Antibody Binding to a HigA Family Antitoxin

A tyrosine sits on a helix of the target among charged and hydrophobic neighbours, close to an N-terminal loop carrying arginine and lysine. The target is a HigA family addiction module antitoxin from Erwiniaceae, possibly one domain of it, and the binder is an antibody Fv.

Target sequence: MNYPRKSPHPGRYIAEEMPELQLDKVTLAERLGISVDQLDSLINGCSDVTPTLAVKLAETIGSTPEMWMRLQQSYTASHS

Starting binder: VH: EVQLVESGGGLVQPGGSLRLSCAASGFTDSMWWMHWVRQAPGKGLEWVASISSNGDFTSYADSVKGRFTISADTSKNTAYLQMNSLRAEDTAVYYCARYDDTGRGYWGQGTLVTVSS VL: DIQMTQSPSSLSASVGDRVTITCRASQSIFSELAWYQQKPGKAPKLLIYSASNLQSGVPSRFSGSRSGTDFTLTISSLQPEDFATYYCQQDFQHPLTFGQGTKVEIK

Backbone model:
């Protein structure tokens, strides 16, 4: 039912939200439980959102783990 | 130049059926979504249904579930809205709309559906 | 479903006035919001996409902004041709939902 309309890489939404939440990369990476390099890879569309990361993204940024996974699935289907 | 053209609107009695078509041209995307949005006289815009280009994903407003069916024919770049069990409250101009990757919506001119005894 | 609460429902303003219209999303939609202008008997016309990007051919007096889940359409200097109804729409997730509309009348 609640399916994303677009297929951008989830990292685009992460990058958009950092200024809205007033978070820098170091702080966000720490809250997500990943390195800054891993966060950069995600933001640049070079790595996938995993189920574990989706939970952390929902807790830290918003939306739901299910929507983060649907964003990743939609991106992957559009770029395979 | 991109274009969406709706057709199939008309006058129908309650309980009747109509099939709307939305023909797209000038678009280059291989993956797309098509949407039907309606507007009753003097009212705001109401989303009705959506379909992905491969037909795998469909979604409907609660007000039309079980009565309306959206479909797509990708070889014709056309989406359809089959409307069954029509009611007076379904009277509206029906627009089709398609969005690009940047969030720009492209809309047709609309087709009028009137449901009246 | 994501509810879009648009205000005001109508307003009257004079030519040259600065006009603001707001939409609030019931949950995060990031910047996935569009603003449309609709004149009687016409299809909606896109003004702003992705919260703040001006569509080609739209006068620069129109602008959009976002603060969290609050979105604003601004007309910096209202013109006679801006008499219309304005709608916001989220395009983040299905079902795609609209605000209730704002009718702008020129005094």
């Amino acid at each position: 039912m609640n399916y994303p309309r677009k297929s951008p890489h989830p990292g685009r939404y992460i990058a958009e939200e950092m200024p809205e939440l007033q978070l820098d990369k170091v702080t966000l990476a720490e809250r997500l439980g990943i390195s800054v390099d891993q966060l950069d890879s995600l933001i640049n569309g070079c790595s996938d959102v995993t189920p574990t990361l989706a939970v952390k993204l929902a807790e830290t940024i918003g939306s739901t783990p299910e929507m983060w996974m649907r964003l990743q699935q939609s991106y992957t289907a559009s770029h395979s | 130049e991109v274009q969406l053209v709706e057709s199939g609107g008309g006058l129908v009695q309650p309980g009747g059926s109509l099939r709307l078509s939305c023909a797209a041209s000038g678009f280059t995307d291989s993956m797309w979504w098509m949407h039907w949005v309606r507007q009753a006289p003097g009212k705001g815009l109401e989303w009705v249904a959506s379909i992905s280009s491969n037909g795998d994903f469909t979604s409907y407003a609660d007000s039309v579930k079980g009565r309306f069916t959206i479909s797509a024919d990708t070889s014709k770049n056309t989406a359809y809205l089959q409307m069954n069990s029509l009611r007076a409250e379904d009277t509206a101009v029906y627009y089709c709309a398609r969005y690009d990757d940047t969030g720009r919506g492209y809309w047709g001119q609309g087709t009028l559906v009137t449901v009246s005894s | 479903d994501i509810q879009m609460t648009q205000s005001p429902s109508s307003l009257s303003a004079s030519v040259g006035d600065r006009v603001t219209i707001t939409c609030r999303a019931s949950q995060s939609i990031f910047s996935e919001l569009a603003w449309y202008q609709q004149k009687p008997g016409k299809a909606p016309k896109l003004l702003i996409y992705s919260a703040s990007n001006l569509q080609s051919g739209v006068p620069s007096r129109f602008s959009g902004s976002r603060s969290g889940t609050d979105f604003t359409l601004t007309i910096s200097s209202l013109q006679p041709e801006d008499f219309a109804t304005y709608y916001c729409q989220q395009d983040f997730q299905h079902p795609l939902t609209f605000g209730q509309g704002t009718k702008v009348e020129i005094k």

All structures and binding effects here are computed, not measured, and may be mistaken. Numbering runs sequentially along each chain, without an antibody numbering scheme.

At the start, light-chain F30, E32 and F92 surround that tyrosine, target Y13, while both chains contact target R5. Each variant is compared with the parent sequence, meaning the best design so far.

We begin with light-chain S28Y/Q93D. S28 in CDR-L1 has no stable contact, and Q93 in CDR-L3 lies against target N2 and M67. Predicted binding improves greatly, and this variant becomes the parent sequence. In a shifted pose, Y28 hydrogen-bonds to target E17 and rests on G62 and S63, while D93 meets M1 and forms a salt bridge with R70. Longer reach and charge pairing could both contribute.

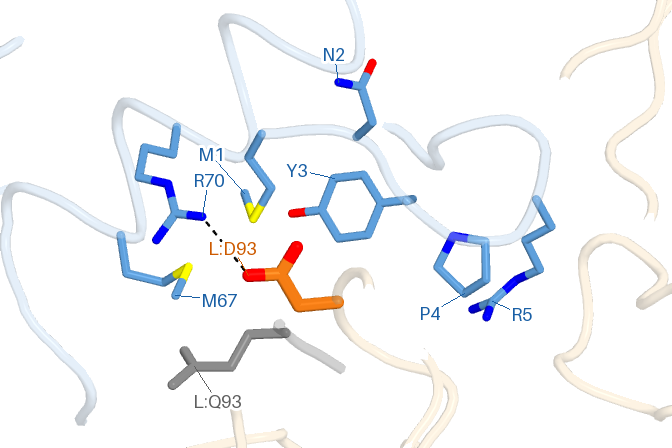
Light-chain Q93D near target M1, N2, M67 and R70, with the old side chain gray, the new one orange and target residues blue. In every panel, a dashed line is a polar contact in that particular model; the discussion ignores those that don't recur across predictions.

Next comes light-chain F30L/D93E. F30 nestles against target Y13, E17, W68 and L71, and D93 contacts M1 and R70. These mutations should make binding much weaker. No reliable pose emerges, so contacts cannot tell us why two conservative changes cost so much.

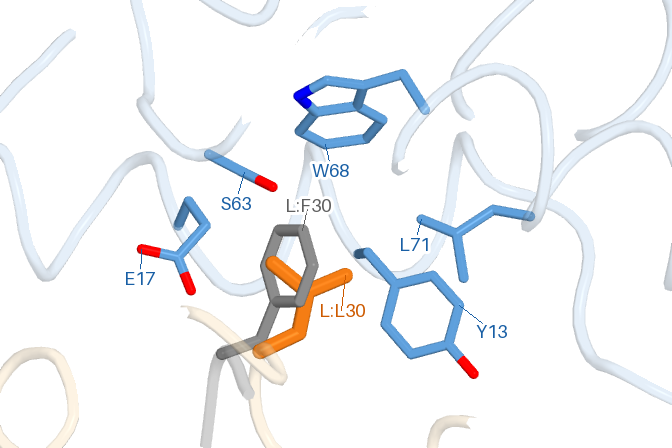
Light-chain F30L with target Y13, E17, W68 and L71.

Light-chain F30I/S31L replaces the same phenylalanine and a serine that grazes target E17. The binder's modelled grip loosens greatly. I30 keeps Y13 and E17 and reaches M67, but loses W68 and L71, while L31 lies against E16. A branched side chain may fill this patch less well than a flat ring, though L31 could share the blame.

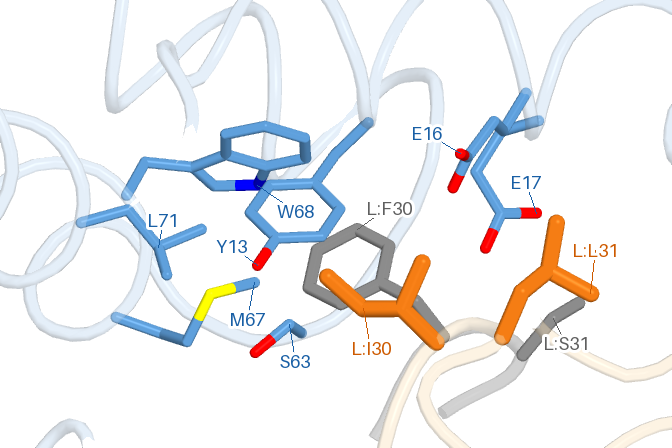
Light-chain F30I/S31L with target Y13, E16, E17, M67 and W68.

Heavy-chain W32K changes a CDR-H1 residue with no lasting target contact. Predicted binding remains comparable, and the parent sequence stays. The pose shifts, but K32 finds no partner either, suggesting that this position contributes little.

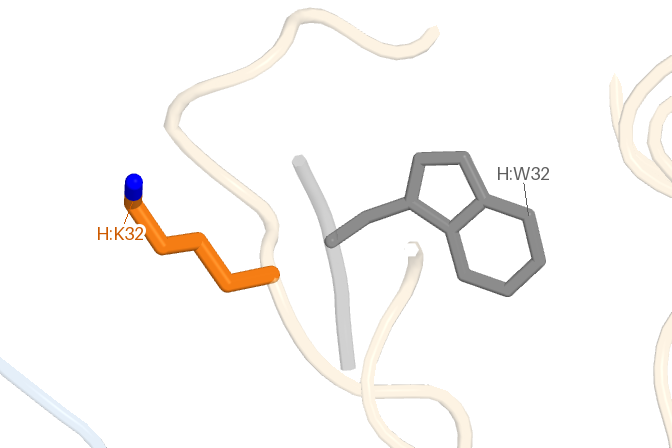
Heavy-chain W32K, with the old binder laid onto the new pose and no target residue close enough to draw.

Heavy-chain D101G alters a CDR-H3 residue whose backbone hydrogen-bonds to target R12. This should weaken binding. The pose moves, and G101 has no stable contact. Glycine could in principle make the same backbone bond, so added loop flexibility or the lost negative charge may be responsible.

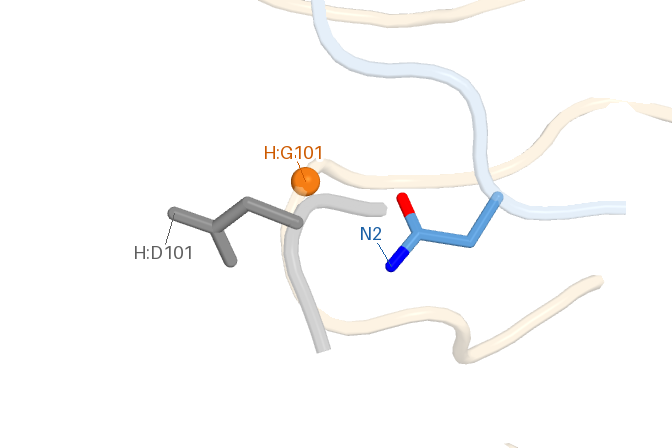
Heavy-chain D101G near target N2, with the old binder laid onto the new pose.

The binder is next altered by light-chain H94D in CDR-L3, where histidine shares a backbone hydrogen bond with target N2. Its predicted grip tightens, and D94 joins the parent sequence. The aspartate forms a salt bridge with target R5, and light-chain E32 regains one with K6 that the starting design had. Negative charge plausibly suits this basic loop.

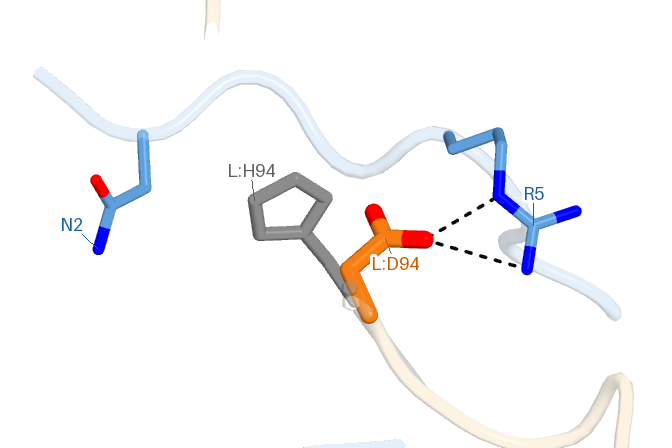
Light-chain H94D with target N2 and R5.

Light-chain F30I/F92I replaces both rings beside target Y13. F30 also covers E17, W68 and L71, and F92 covers M67 and L71. Computed binding deteriorates sharply. The pose shifts, I30 retains only Y13 and E17, and I92 merely brushes R5 and M67. Isoleucines seem unable to span the hydrophobic surface that the rings share.

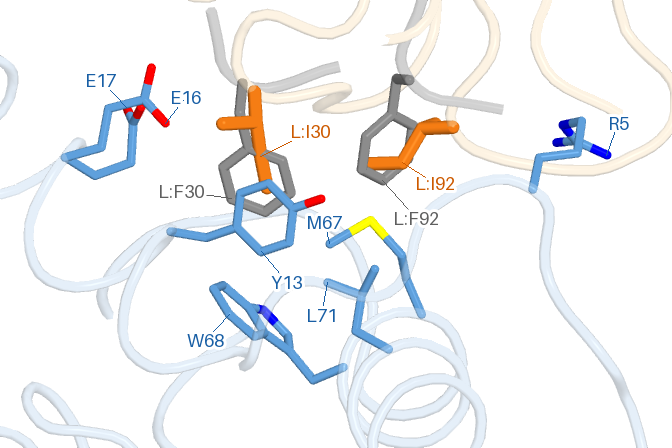
Light-chain F30I/F92I with target Y13, E17, M67, W68 and L71.

Light-chain L96F enlarges a CDR-L3 residue in faint contact with target R5. Binding is expected to be weaker. F96 presses on target Y3 and P4, but the pose changes, heavy-chain F57 leaves N2 and Y3, and light-chain E32 loses K6. The extra bulk may disturb the fit of the N-terminal loop.

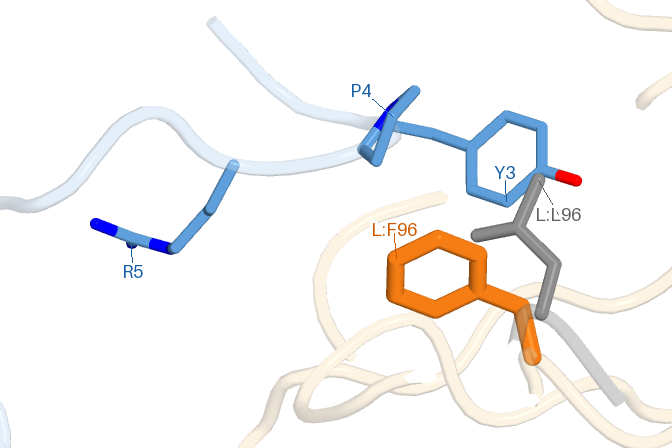
Light-chain L96F with target Y3, P4 and R5.

Now take heavy-chain M31L with light-chain D94K. M31 has no steady partner, whereas D94 pairs with target R5. The modelled grip loosens. In the altered pose, L31 skims target S78, and K94 lies against M1, with the salt bridge gone. Placing a positive charge near a basic loop is the likelier cause, but it is not tested alone.

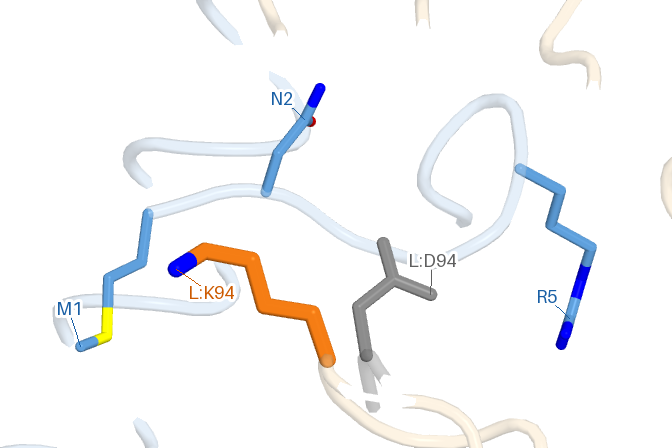
Light-chain D94K with target M1, N2 and R5.

Heavy-chain D101N with light-chain D94F replaces two aspartates, the first now only grazing target R12 and the second paired with R5. Predicted binding deteriorates greatly. The pose shifts, leaving N101 without stable contact and F94 against target P4. Bulk at 94 and the loss of two charges near arginines are both possible causes.

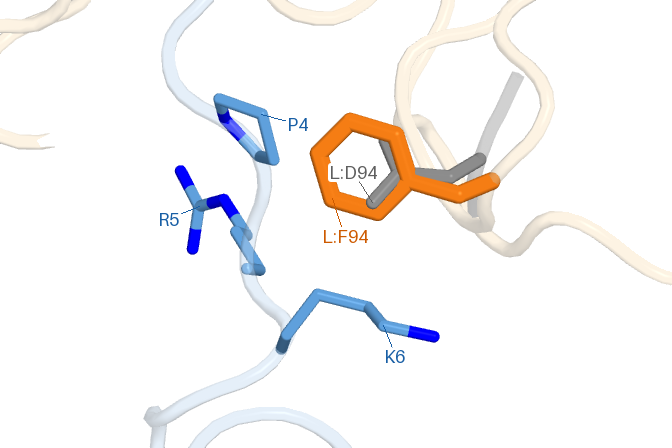
Light-chain D94F with target P4, R5 and K6.

In light-chain Y28H/F30Y, the outgoing tyrosine touches target E17, G62 and S63, and the phenylalanine occupies its patch around Y13. The pair should make binding weaker. With the pose changed, H28 keeps the E17 hydrogen bond but leaves G62 and S63. Y30 hydrogen-bonds to S63 and trades L71 for M67. The new bond apparently does not repay the lost packing.

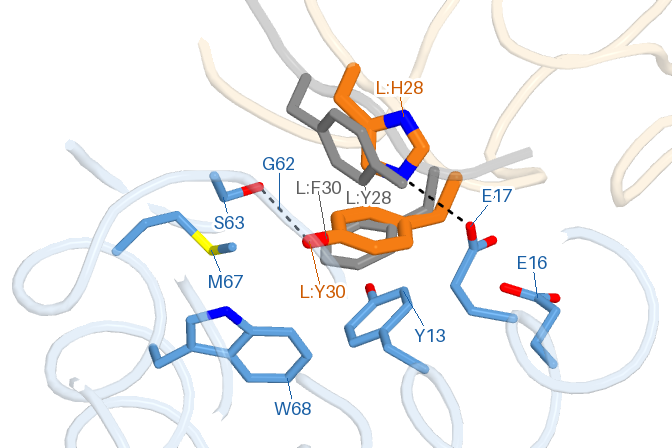
Light-chain Y28H/F30Y with target Y13, E17, G62, S63 and W68.

Light-chain Y28F/F92V removes the hydroxyl from the ring bonded to target E17 and shrinks the residue covering Y13, M67 and L71. The computed grip loosens. In a shifted pose, F28 lies against E17, I61, G62 and S63 without the hydrogen bond, and V92 makes only glancing contacts. Either loss could matter.

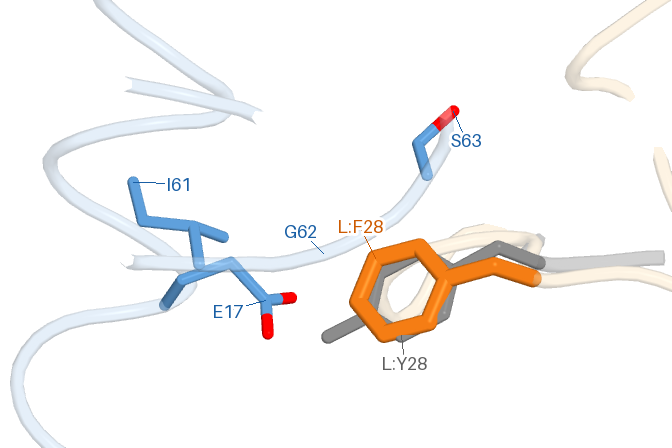
Light-chain Y28F with target E17, I61, G62 and S63.

Heavy-chain F57Y, in CDR-H2, comes with light-chain E32W. F57 rests on target N2 and Y3. E32, although close to the like-charged target E16, forms salt bridges with K6 and R12 and a hydrogen bond with Y13. Predicted binding falls steeply. Y57 keeps only N2, and W32 lies against R12 and Y13 without those polar bonds. Losing that network is the probable cause, though Y57 may contribute.

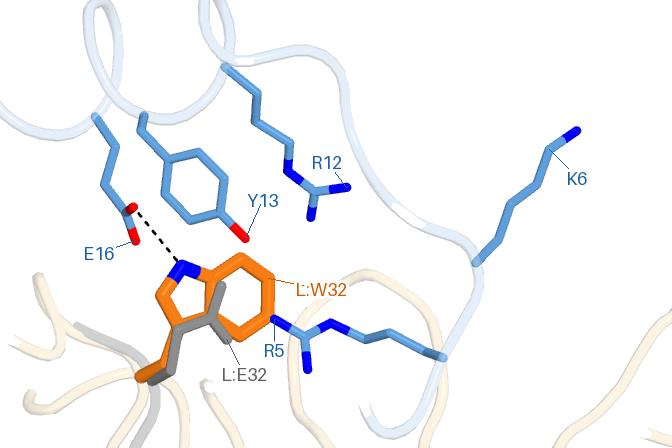
Light-chain E32W with target K6, R12, Y13 and E16.

Light-chain F30H changes only the ring that meets target Y13, E17, W68 and L71. It should make binding far weaker. H30 keeps Y13 and W68 and hydrogen-bonds to E17, but loses L71. This single mutation suggests that the patch needs phenylalanine's size and hydrophobicity more than another polar bond.

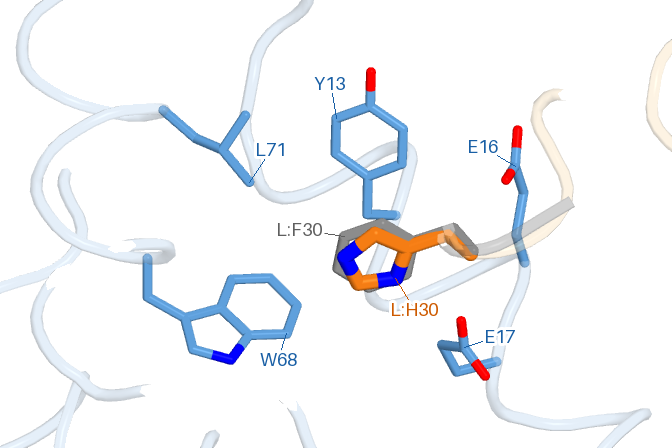
Light-chain F30H with target Y13, E17, W68 and L71.

Light-chain S31R/D94S replaces a serine with no stable contact and the aspartate paired with target R5. The predicted grip tightens, and both mutations are kept. R31 lies along target E16 and forms a salt bridge with E20. S94 hydrogen-bonds to the backbone of N2, and the shifted pose brings heavy-chain H35 onto P4. These gains may outweigh the lost salt bridges to R5 and K6, but neither mutation can be credited alone.

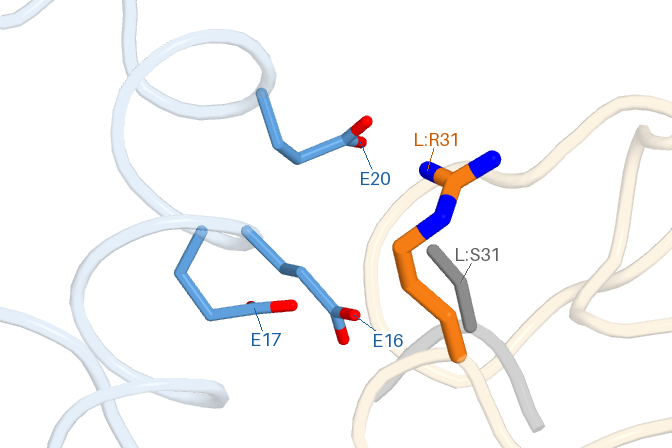
Light-chain S31R with target E16, E17 and E20.

This last variant is the best overall, with a confidently modelled interface and far better predicted binding than the start. It carries light-chain S28Y/S31R/Q93D/H94S.

Final binder: VH: EVQLVESGGGLVQPGGSLRLSCAASGFTDSMWWMHWVRQAPGKGLEWVASISSNGDFTSYADSVKGRFTISADTSKNTAYLQMNSLRAEDTAVYYCARYDDTGRGYWGQGTLVTVSS VL: DIQMTQSPSSLSASVGDRVTITCRASQYIFRELAWYQQKPGKAPKLLIYSASNLQSGVPSRFSGSRSGTDFTLTISSLQPEDFATYYCQQDFDSPLTFGQGTKVEIK

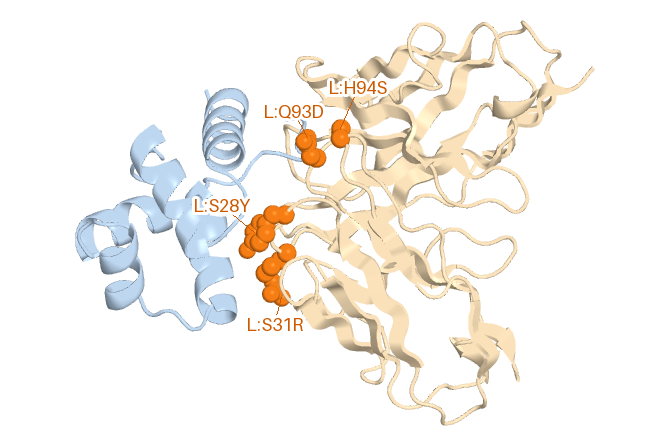
The whole final complex, with the target pale blue, the binder pale orange and side chains that differ from the start as orange spheres.

For this target, the predictions favor phenylalanines at light-chain 30 and 92, covering target Y13, M67, W68 and L71. The evidence is firmest at 30, since 92 never changes alone. Around this core they favor complementary polar groups on the light chain: tyrosine at 28 for target E17, arginine at 31 for E20, and glutamate at 32 for R12 and Y13.

Along the target's N-terminal loop, the favored design has aspartate at light-chain 93, a small polar residue such as serine or aspartate at 94, and leucine at 96. Heavy-chain W33, H35 and Y99 support the loop in the model but are untested. The predictions argue against shrinking the core rings or making them polar, placing bulky or positive residues at light-chain 94, enlarging light-chain 96, and putting glycine at heavy-chain 101.